# Reading a minibinder's interface with a Knr4/Smi1-like protein

A tryptophan marks the binding site on our target, a bacterial Knr4/Smi1-like domain-containing protein. It begins a stretch of loop that offers charged side chains, small nonpolar ones and accessible backbone. We follow a 93-residue minibinder against this surface, one substitution per round. None of the binders described here has been made or tested, and all structures and binding effects are predictions.

Target sequence: MFQMQPDENTIGLFASTSIGAIRMAMTHLVDQLRQRDDCQVLPPTGVPSVGLPLPSGVEEFYRLCGGATLFQGADYSIDIVAPSDFVRANPVIVGEDGAGDISYDWFVIAKTGEQYITIDINESRSGRCYDSFWDRHGVAGECQVVATSFERLLEQLIEGHGAYWYWLEDEFQSLGDAYDE

Starting binder: MRPDEEIRRLLEEMEREYPDPEFEEAADRAYEIVERMRGDPEAFERALGKFRAIARIIISLKGGIKQPESSRELNERRLRRYSRELVELVKEA

Here is the predicted structure of the unmutated complex.
Amino acid sequence: MFQMQPDENTIGLFASTSIGAIRMAMTHLVDQLRQRDDCQVLPPTGVPSVGLPLPSGVEEFYRLCGGATLFQGADYSIDIVAPSDFVRANPVIVGEDGAGDISYDWFVIAKTGEQYITIDINESRSGRCYDSFWDRHGVAGECQVVATSFERLLEQLIEGHGAYWYWLEDEFQSLGDAYDE
Amino acid sequence: MRPDEEIRRLLEEMEREYPDPEFEEAADRAYEIVERMRGDPEAFERALGKFRAIARIIISLKGGIKQPESSRELNERRLRRYSRELVELVKEA
Repeated sequence: MFQMQPDENTIGLFASTSIGAIRMAMTHLVDQLRQRDDCQVLPPTGVPSVGLPLPSGVEEFYRLCGGATLFQGADYSIDIVAPSDFVRANPVIVGEDGAGDISYDWFVIAKTGEQYITIDINESRSGRCYDSFWDRHGVAGECQVVATSFERLLEQLIEGHGAYWYWLEDEFQSLGDAYDE
Repeated sequence: MRPDEEIRRLLEEMEREYPDPEFEEAADRAYEIVERMRGDPEAFERALGKFRAIARIIISLKGGIKQPESSRELNERRLRRYSRELVELVKEA
């Protein structure tokens, strides 16, 4: 009689499958960027080491490339930062570390001027992306979740093709505030 | 929305939620920013941005939003810093 043991073996199998799906999705998204005349994909320069595990989509993105400029010349152009700029958000945006706050583990993932998108690398929130525009970053009630993974952020940015940022559109279904429990 | 209308709407929300004579004086200075800085778009955008941040922080801190004490402390420091910077920008305009 065959009997399933879902504890250890099932967890390992699902993790392996999920990683494979993420790698395929990231390869496809980066290939889409490389095919566009208005995007610049930089050569890989290594996966940044930040002392915490990276969300798998971020790790795979930096394995494939060293950042990208999306929709150069468009009103809603944005950069996915190079590995050297994938840093904790608070020193860059606020001017201090914010140690002990949930924003401590938020990292800059995208930017244009003083406009930032951050990604959470805390294990319980890993991969959540926030509207960290400098006038709302880290402000409870004013700092919305714009994606639940980097793959989803990048996919939605590509769909917008520089004509808009999708989280500012009336049709955007709220994902809640960064400080919601 | 025009920047002066956005400032007005934010100030009305803050005044409704947090009536404070010192904030009313800061609001009057925000309208001065709009008038003085129209001829320098970059300076105007910096001042408007600081005002927006101040307003959002005040709404968050005073509006009963549940949040960790660490977030309150961080944003109280930001509020004080941005307020000083806004005053300096208005003086130089």

The binder meets the target through helix 3, helix 4 and the loop between them. Each substitution is made in the parent sequence, meaning the best design so far, and is judged against it.

## Helices 3 and 4 and their connecting loop

Round 1 changes binder arginine 78 to tyrosine. From helix 4, the arginine rests against target Val94 and hydrogen-bonds to the backbone of target His137. Our calculations indicate that the substitution strongly disfavors complex formation, so the parent stands. The variant has no reliable bound arrangement. A rigid ring probably cannot reproduce the reach and hydrogen-bond donors of arginine.

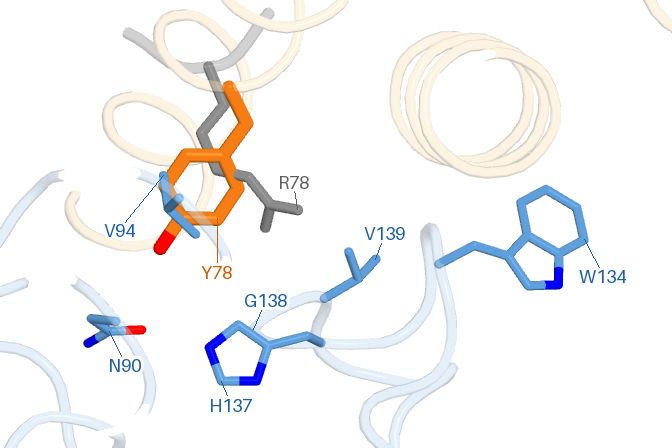
Arginine 78 (gray) to tyrosine (orange), with target residues including Val94, Trp134 and His137 in blue. These views use one predicted model apiece and draw its polar contacts as dashes; only those that persist from model to model count as bonds in the text.

Round 2 changes isoleucine 57 to valine in helix 3, where the isoleucine leans on target Val139. This binder should bind far less avidly than the parent sequence and is set aside. The valine only grazes Val139, and although some contacts form elsewhere, others vanish, including the hydrogen bond from binder Ser60 to the backbone of target Ala140. Removing just a methylene group seems to unsettle the surrounding fit.

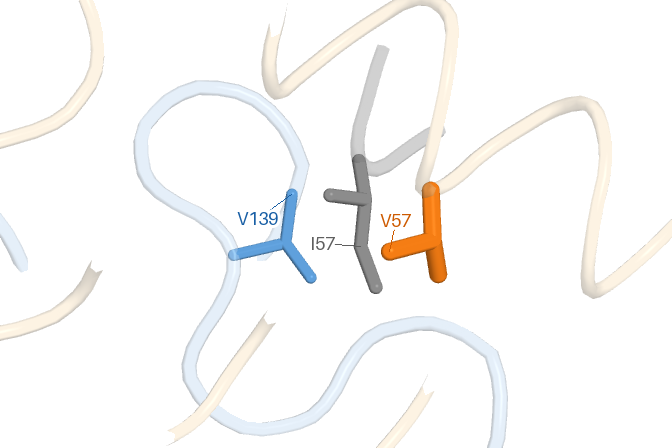
Isoleucine 57 to valine, with target Val139.

Round 3 changes proline 68 to glycine in the connecting loop, where the proline brushes target Tyr179. The binder is predicted to show a large loss in affinity, and proline stays. The variant cannot be placed on the target with confidence. So light a contact hardly explains this. More likely, proline's ring holds the loop in a shape that flexible glycine does not maintain.

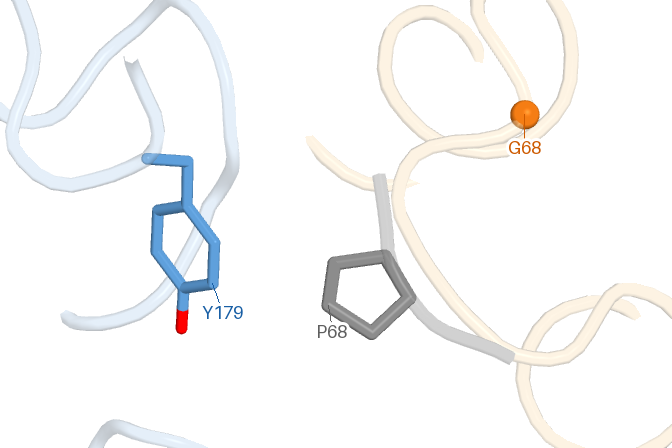
Proline 68 to glycine, overlaid on the parent's pose, with target Tyr179.

Round 4 changes asparagine 75 to aspartate in helix 4. The asparagine hydrogen-bonds to the backbone of target Gly138. By our calculations, complex formation is strongly disfavored, and the substitution is dropped. No dependable pose emerges. The two side chains are nearly the same shape, but aspartate cannot donate a hydrogen bond and may put a negative charge against a backbone carbonyl.

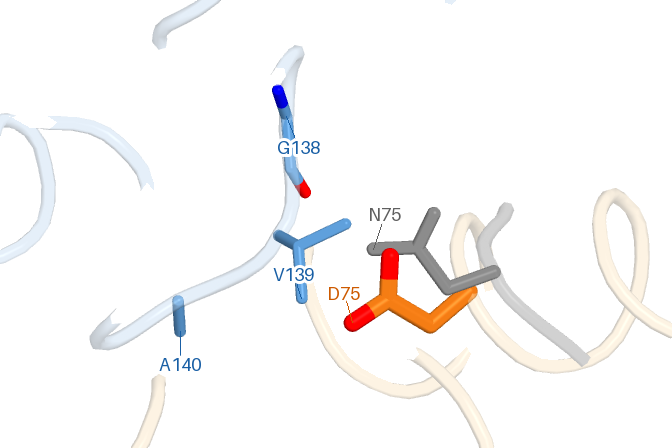
Asparagine 75 to aspartate, with target Gly138, Val139 and Ala140.

## Arginines along helix 4

Round 5 changes binder arginine 84 to glutamate, at a position with no persistent target contact. This binder should bind more avidly, and it becomes the parent sequence. The glutamate makes no lasting contact either, so the interface does not explain the gain. An altered charge balance within the binder is one possibility.

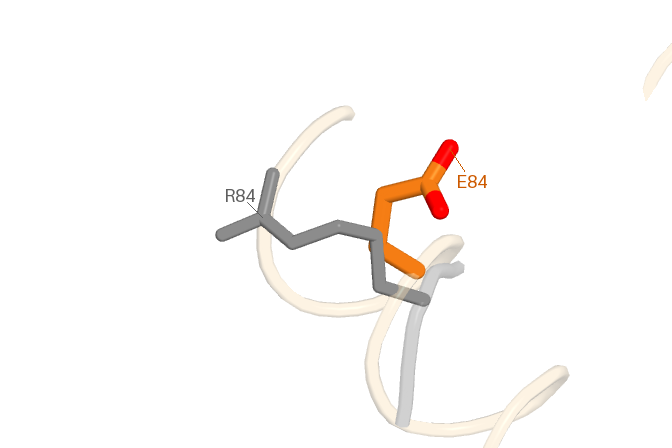
Arginine 84 to glutamate, with no target residue near enough to draw.

Round 6 changes binder arginine 78 to glutamate, replacing the side chain that meets target Val94 and the His137 backbone. A large drop in affinity is predicted, so arginine remains. As with tyrosine, no trustworthy complex appears. Together, these very different replacements suggest that the site needs arginine's length and hydrogen-donating tip.

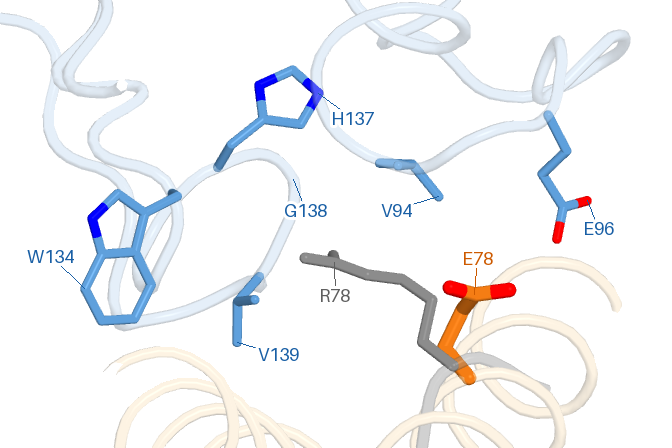
Arginine 78 to glutamate, overlaid on the parent's pose, with target residues including Val94, Glu96 and His137.

## Small side chains and the binder's periphery

Round 7 changes alanine 53 to tyrosine in helix 3, where the alanine sits against target Asp135. Our calculations indicate a roughly neutral effect on complex formation, and the parent is kept. The tyrosine touches target Val94, Asp135, Arg136 and Val139 and hydrogen-bonds to the His137 backbone. Meanwhile, binder Ser70 loses target Asp101 and binder Leu74 loses target Glu96, so gains and losses may cancel.

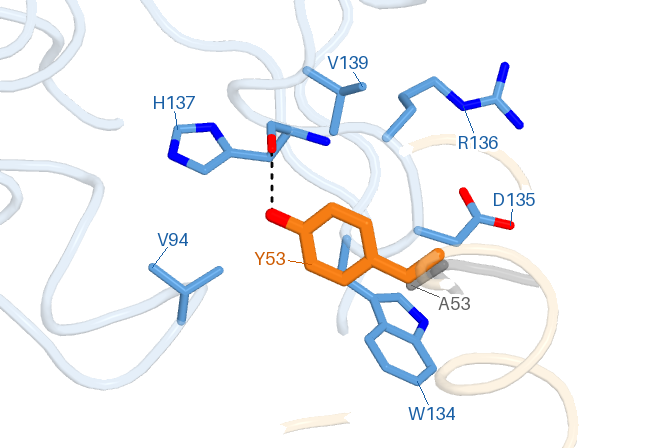
Alanine 53 to tyrosine, with target residues including Val94, Asp135 and His137.

Round 8 changes serine 70 to alanine near the start of helix 4. The serine touches target Asp101 and hydrogen-bonds to it. The new binder is expected to bind more avidly and takes over as parent. Its alanine gives up the hydrogen bond but nestles against target Gly100 and Asp101. Alanine's preference for helices may help, and a surface hydrogen bond is often worth little because water competes for it.

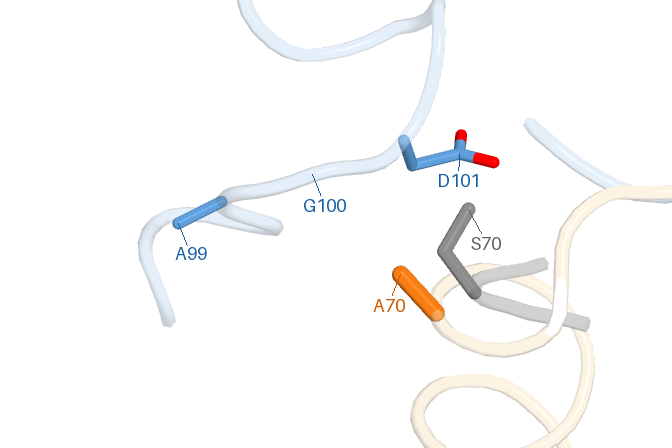
Serine 70 to alanine, with target Ala99, Gly100 and Asp101.

Round 9 changes glutamate 92 to arginine near the binder's C-terminus, where the glutamate has no regular target partner. Predicted affinity is about level with the parent, which is retained. The arginine finds no partner either, which probably explains why reversing the charge matters so little.

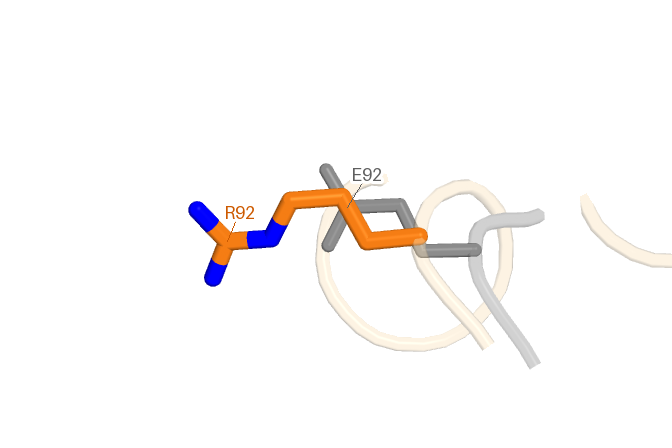
Glutamate 92 to arginine, with no target residue within drawing range.

Round 10 changes binder alanine 53 to glycine, removing the methyl group beside target Asp135. Our calculations indicate that this disfavors complex formation, so alanine stays. Glycine scarcely reaches Asp135 and tends to destabilize helices. Since tyrosine is tolerated, having a side chain here appears to matter more than its size.

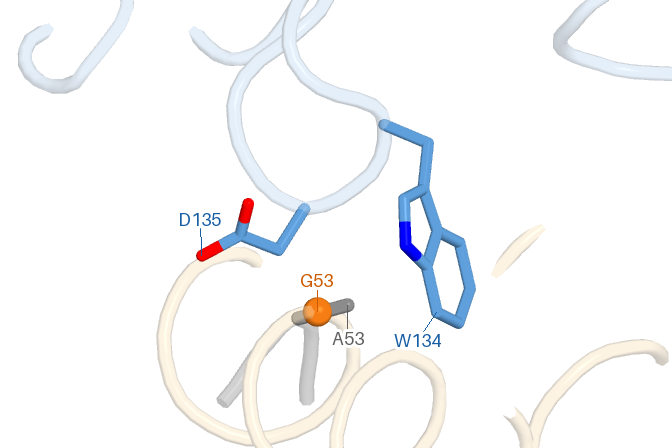
Alanine 53 to glycine, with target Trp134 and Asp135.

## The Glu96 patch on the target, and binder helix 1

Round 11 changes leucine 74 to glutamate in helix 4, where the leucine lies against target Glu96. This binder should bind much less avidly and is not carried forward. It has no convincing docked position. The likely cause is a carboxylate brought next to another carboxylate, trading nonpolar packing for repulsion.

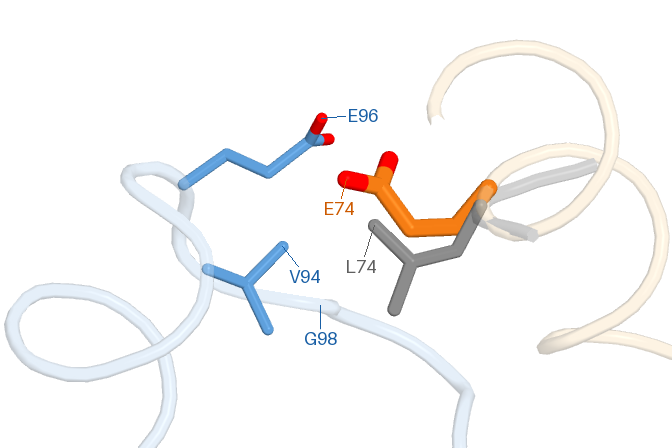
Leucine 74 to glutamate, overlaid on the parent's pose, with target Val94, Glu96 and Gly98.

Round 12 changes glutamate 13 to lysine in helix 1, at a position without stable target contacts. The computed affinity is about the same, leaving the parent in place. Lysine also fails to engage the target, suggesting that positive charge does little without an acidic partner in reach.

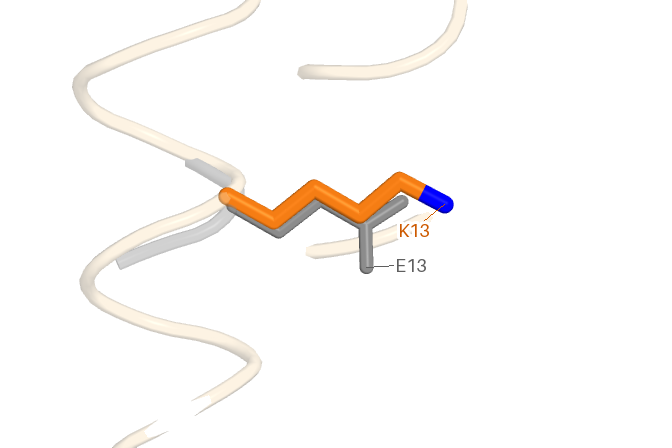
Glutamate 13 to lysine, with no target residue close enough to show.

## Long side chains facing target Trp134, Asp135 and Val94

Round 13 changes lysine 50 to leucine in helix 3, where the lysine lies along target Trp134. Our calculations indicate that the substitution favors complex formation, and it joins the parent sequence. Leucine keeps the contact, and binder Arg46 now also meets the tryptophan. A branched hydrocarbon probably suits the broad indole ring better than a flexible, charged chain does.

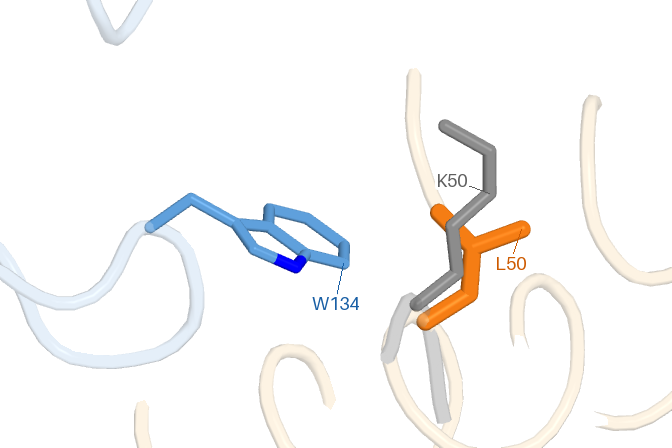
Lysine 50 to leucine, with target Trp134.

Round 14 changes arginine 56 to lysine in helix 3. The arginine forms salt bridges with target Asp135 and Glu142 while lying against the like-charged target Arg136. The variant should bind about as avidly as the parent and is not adopted. Lysine keeps the Asp135 bridge but loses the one to Glu142, and binder Arg46 leaves target Trp134. A long, positive side chain that reaches Asp135 may be sufficient.

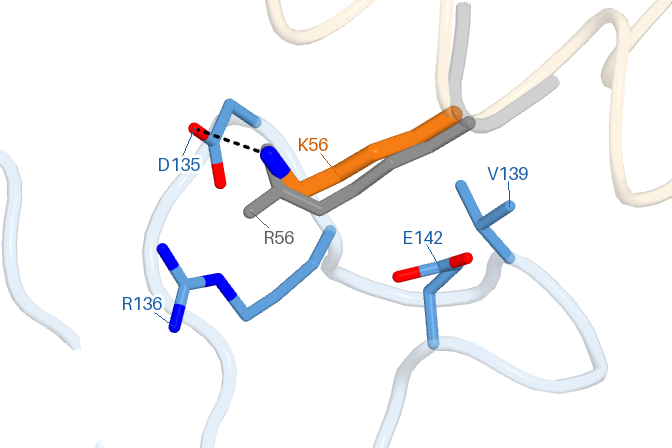
Arginine 56 to lysine, with target Asp135, Arg136, Val139 and Glu142.

Round 15 changes arginine 81 to asparagine in helix 4. The arginine hydrogen-bonds to the backbone of target Val94 and forms a salt bridge with target Glu96. The prediction is near parity in affinity, so the parent is unchanged. Asparagine holds no steady contact, binder Arg46 leaves target Trp134, and binder Glu45 approaches the like-charged target Glu114. These contacts do not explain the tolerance, though the arginine's bonds may simply contribute little.

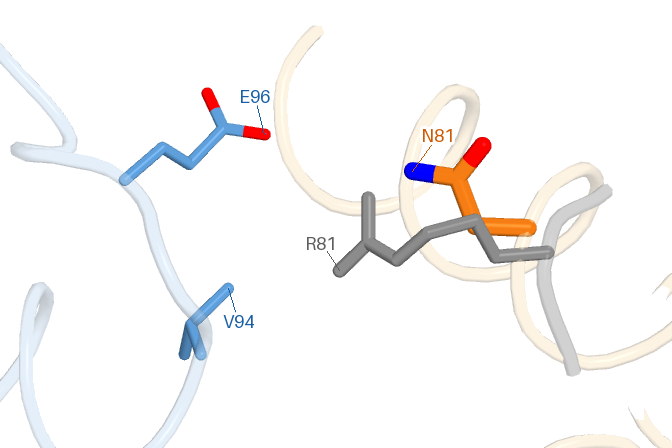
Arginine 81 to asparagine, with target Val94 and Glu96.

## The interface as a whole

The best design carries three substitutions: arginine 84 to glutamate, serine 70 to alanine and lysine 50 to leucine. It is predicted to bind far better than the starting binder, and its interface is modelled with confidence.

Final binder: MRPDEEIRRLLEEMEREYPDPEFEEAADRAYEIVERMRGDPEAFERALGLFRAIARIIISLKGGIKQPEASRELNERRLRRYSEELVELVKEA

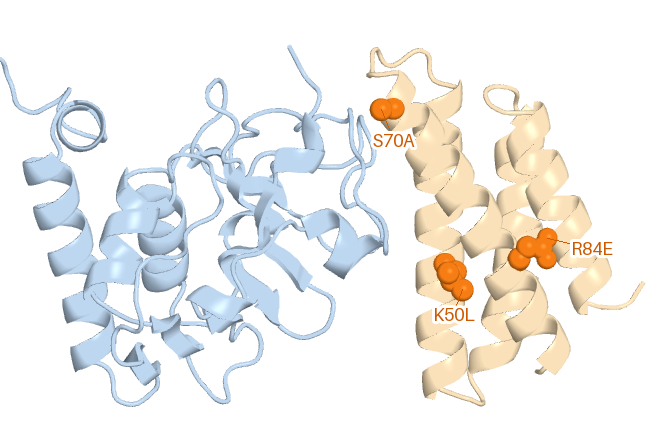
The final complex, with the target in pale blue, the binder in pale orange and side chains that differ from the start as orange spheres.

The predictions favor a binder that offers hydrogen bonds to the target's loop backbone, with binder Asn75 reaching target Gly138 and binder Arg78 reaching target Trp134 and His137. Around these they favor nonpolar packing: binder Ile57 on target Val139, Leu50 on target Trp134, Leu74 on target Glu96, and a small Ala70 on target Gly100 and Asp101. Binder Pro68 is worth keeping, probably for its rigidity. Position 56 accepts either arginine or lysine opposite target Asp135, and position 53 either alanine or tyrosine, while positions 13, 81 and 92 tolerate the substitutions tried.

The same predictions argue against acidic side chains at binder positions 74, 75 and 78, tyrosine at 78, a shorter side chain at 57, and glycine at 53 or 68.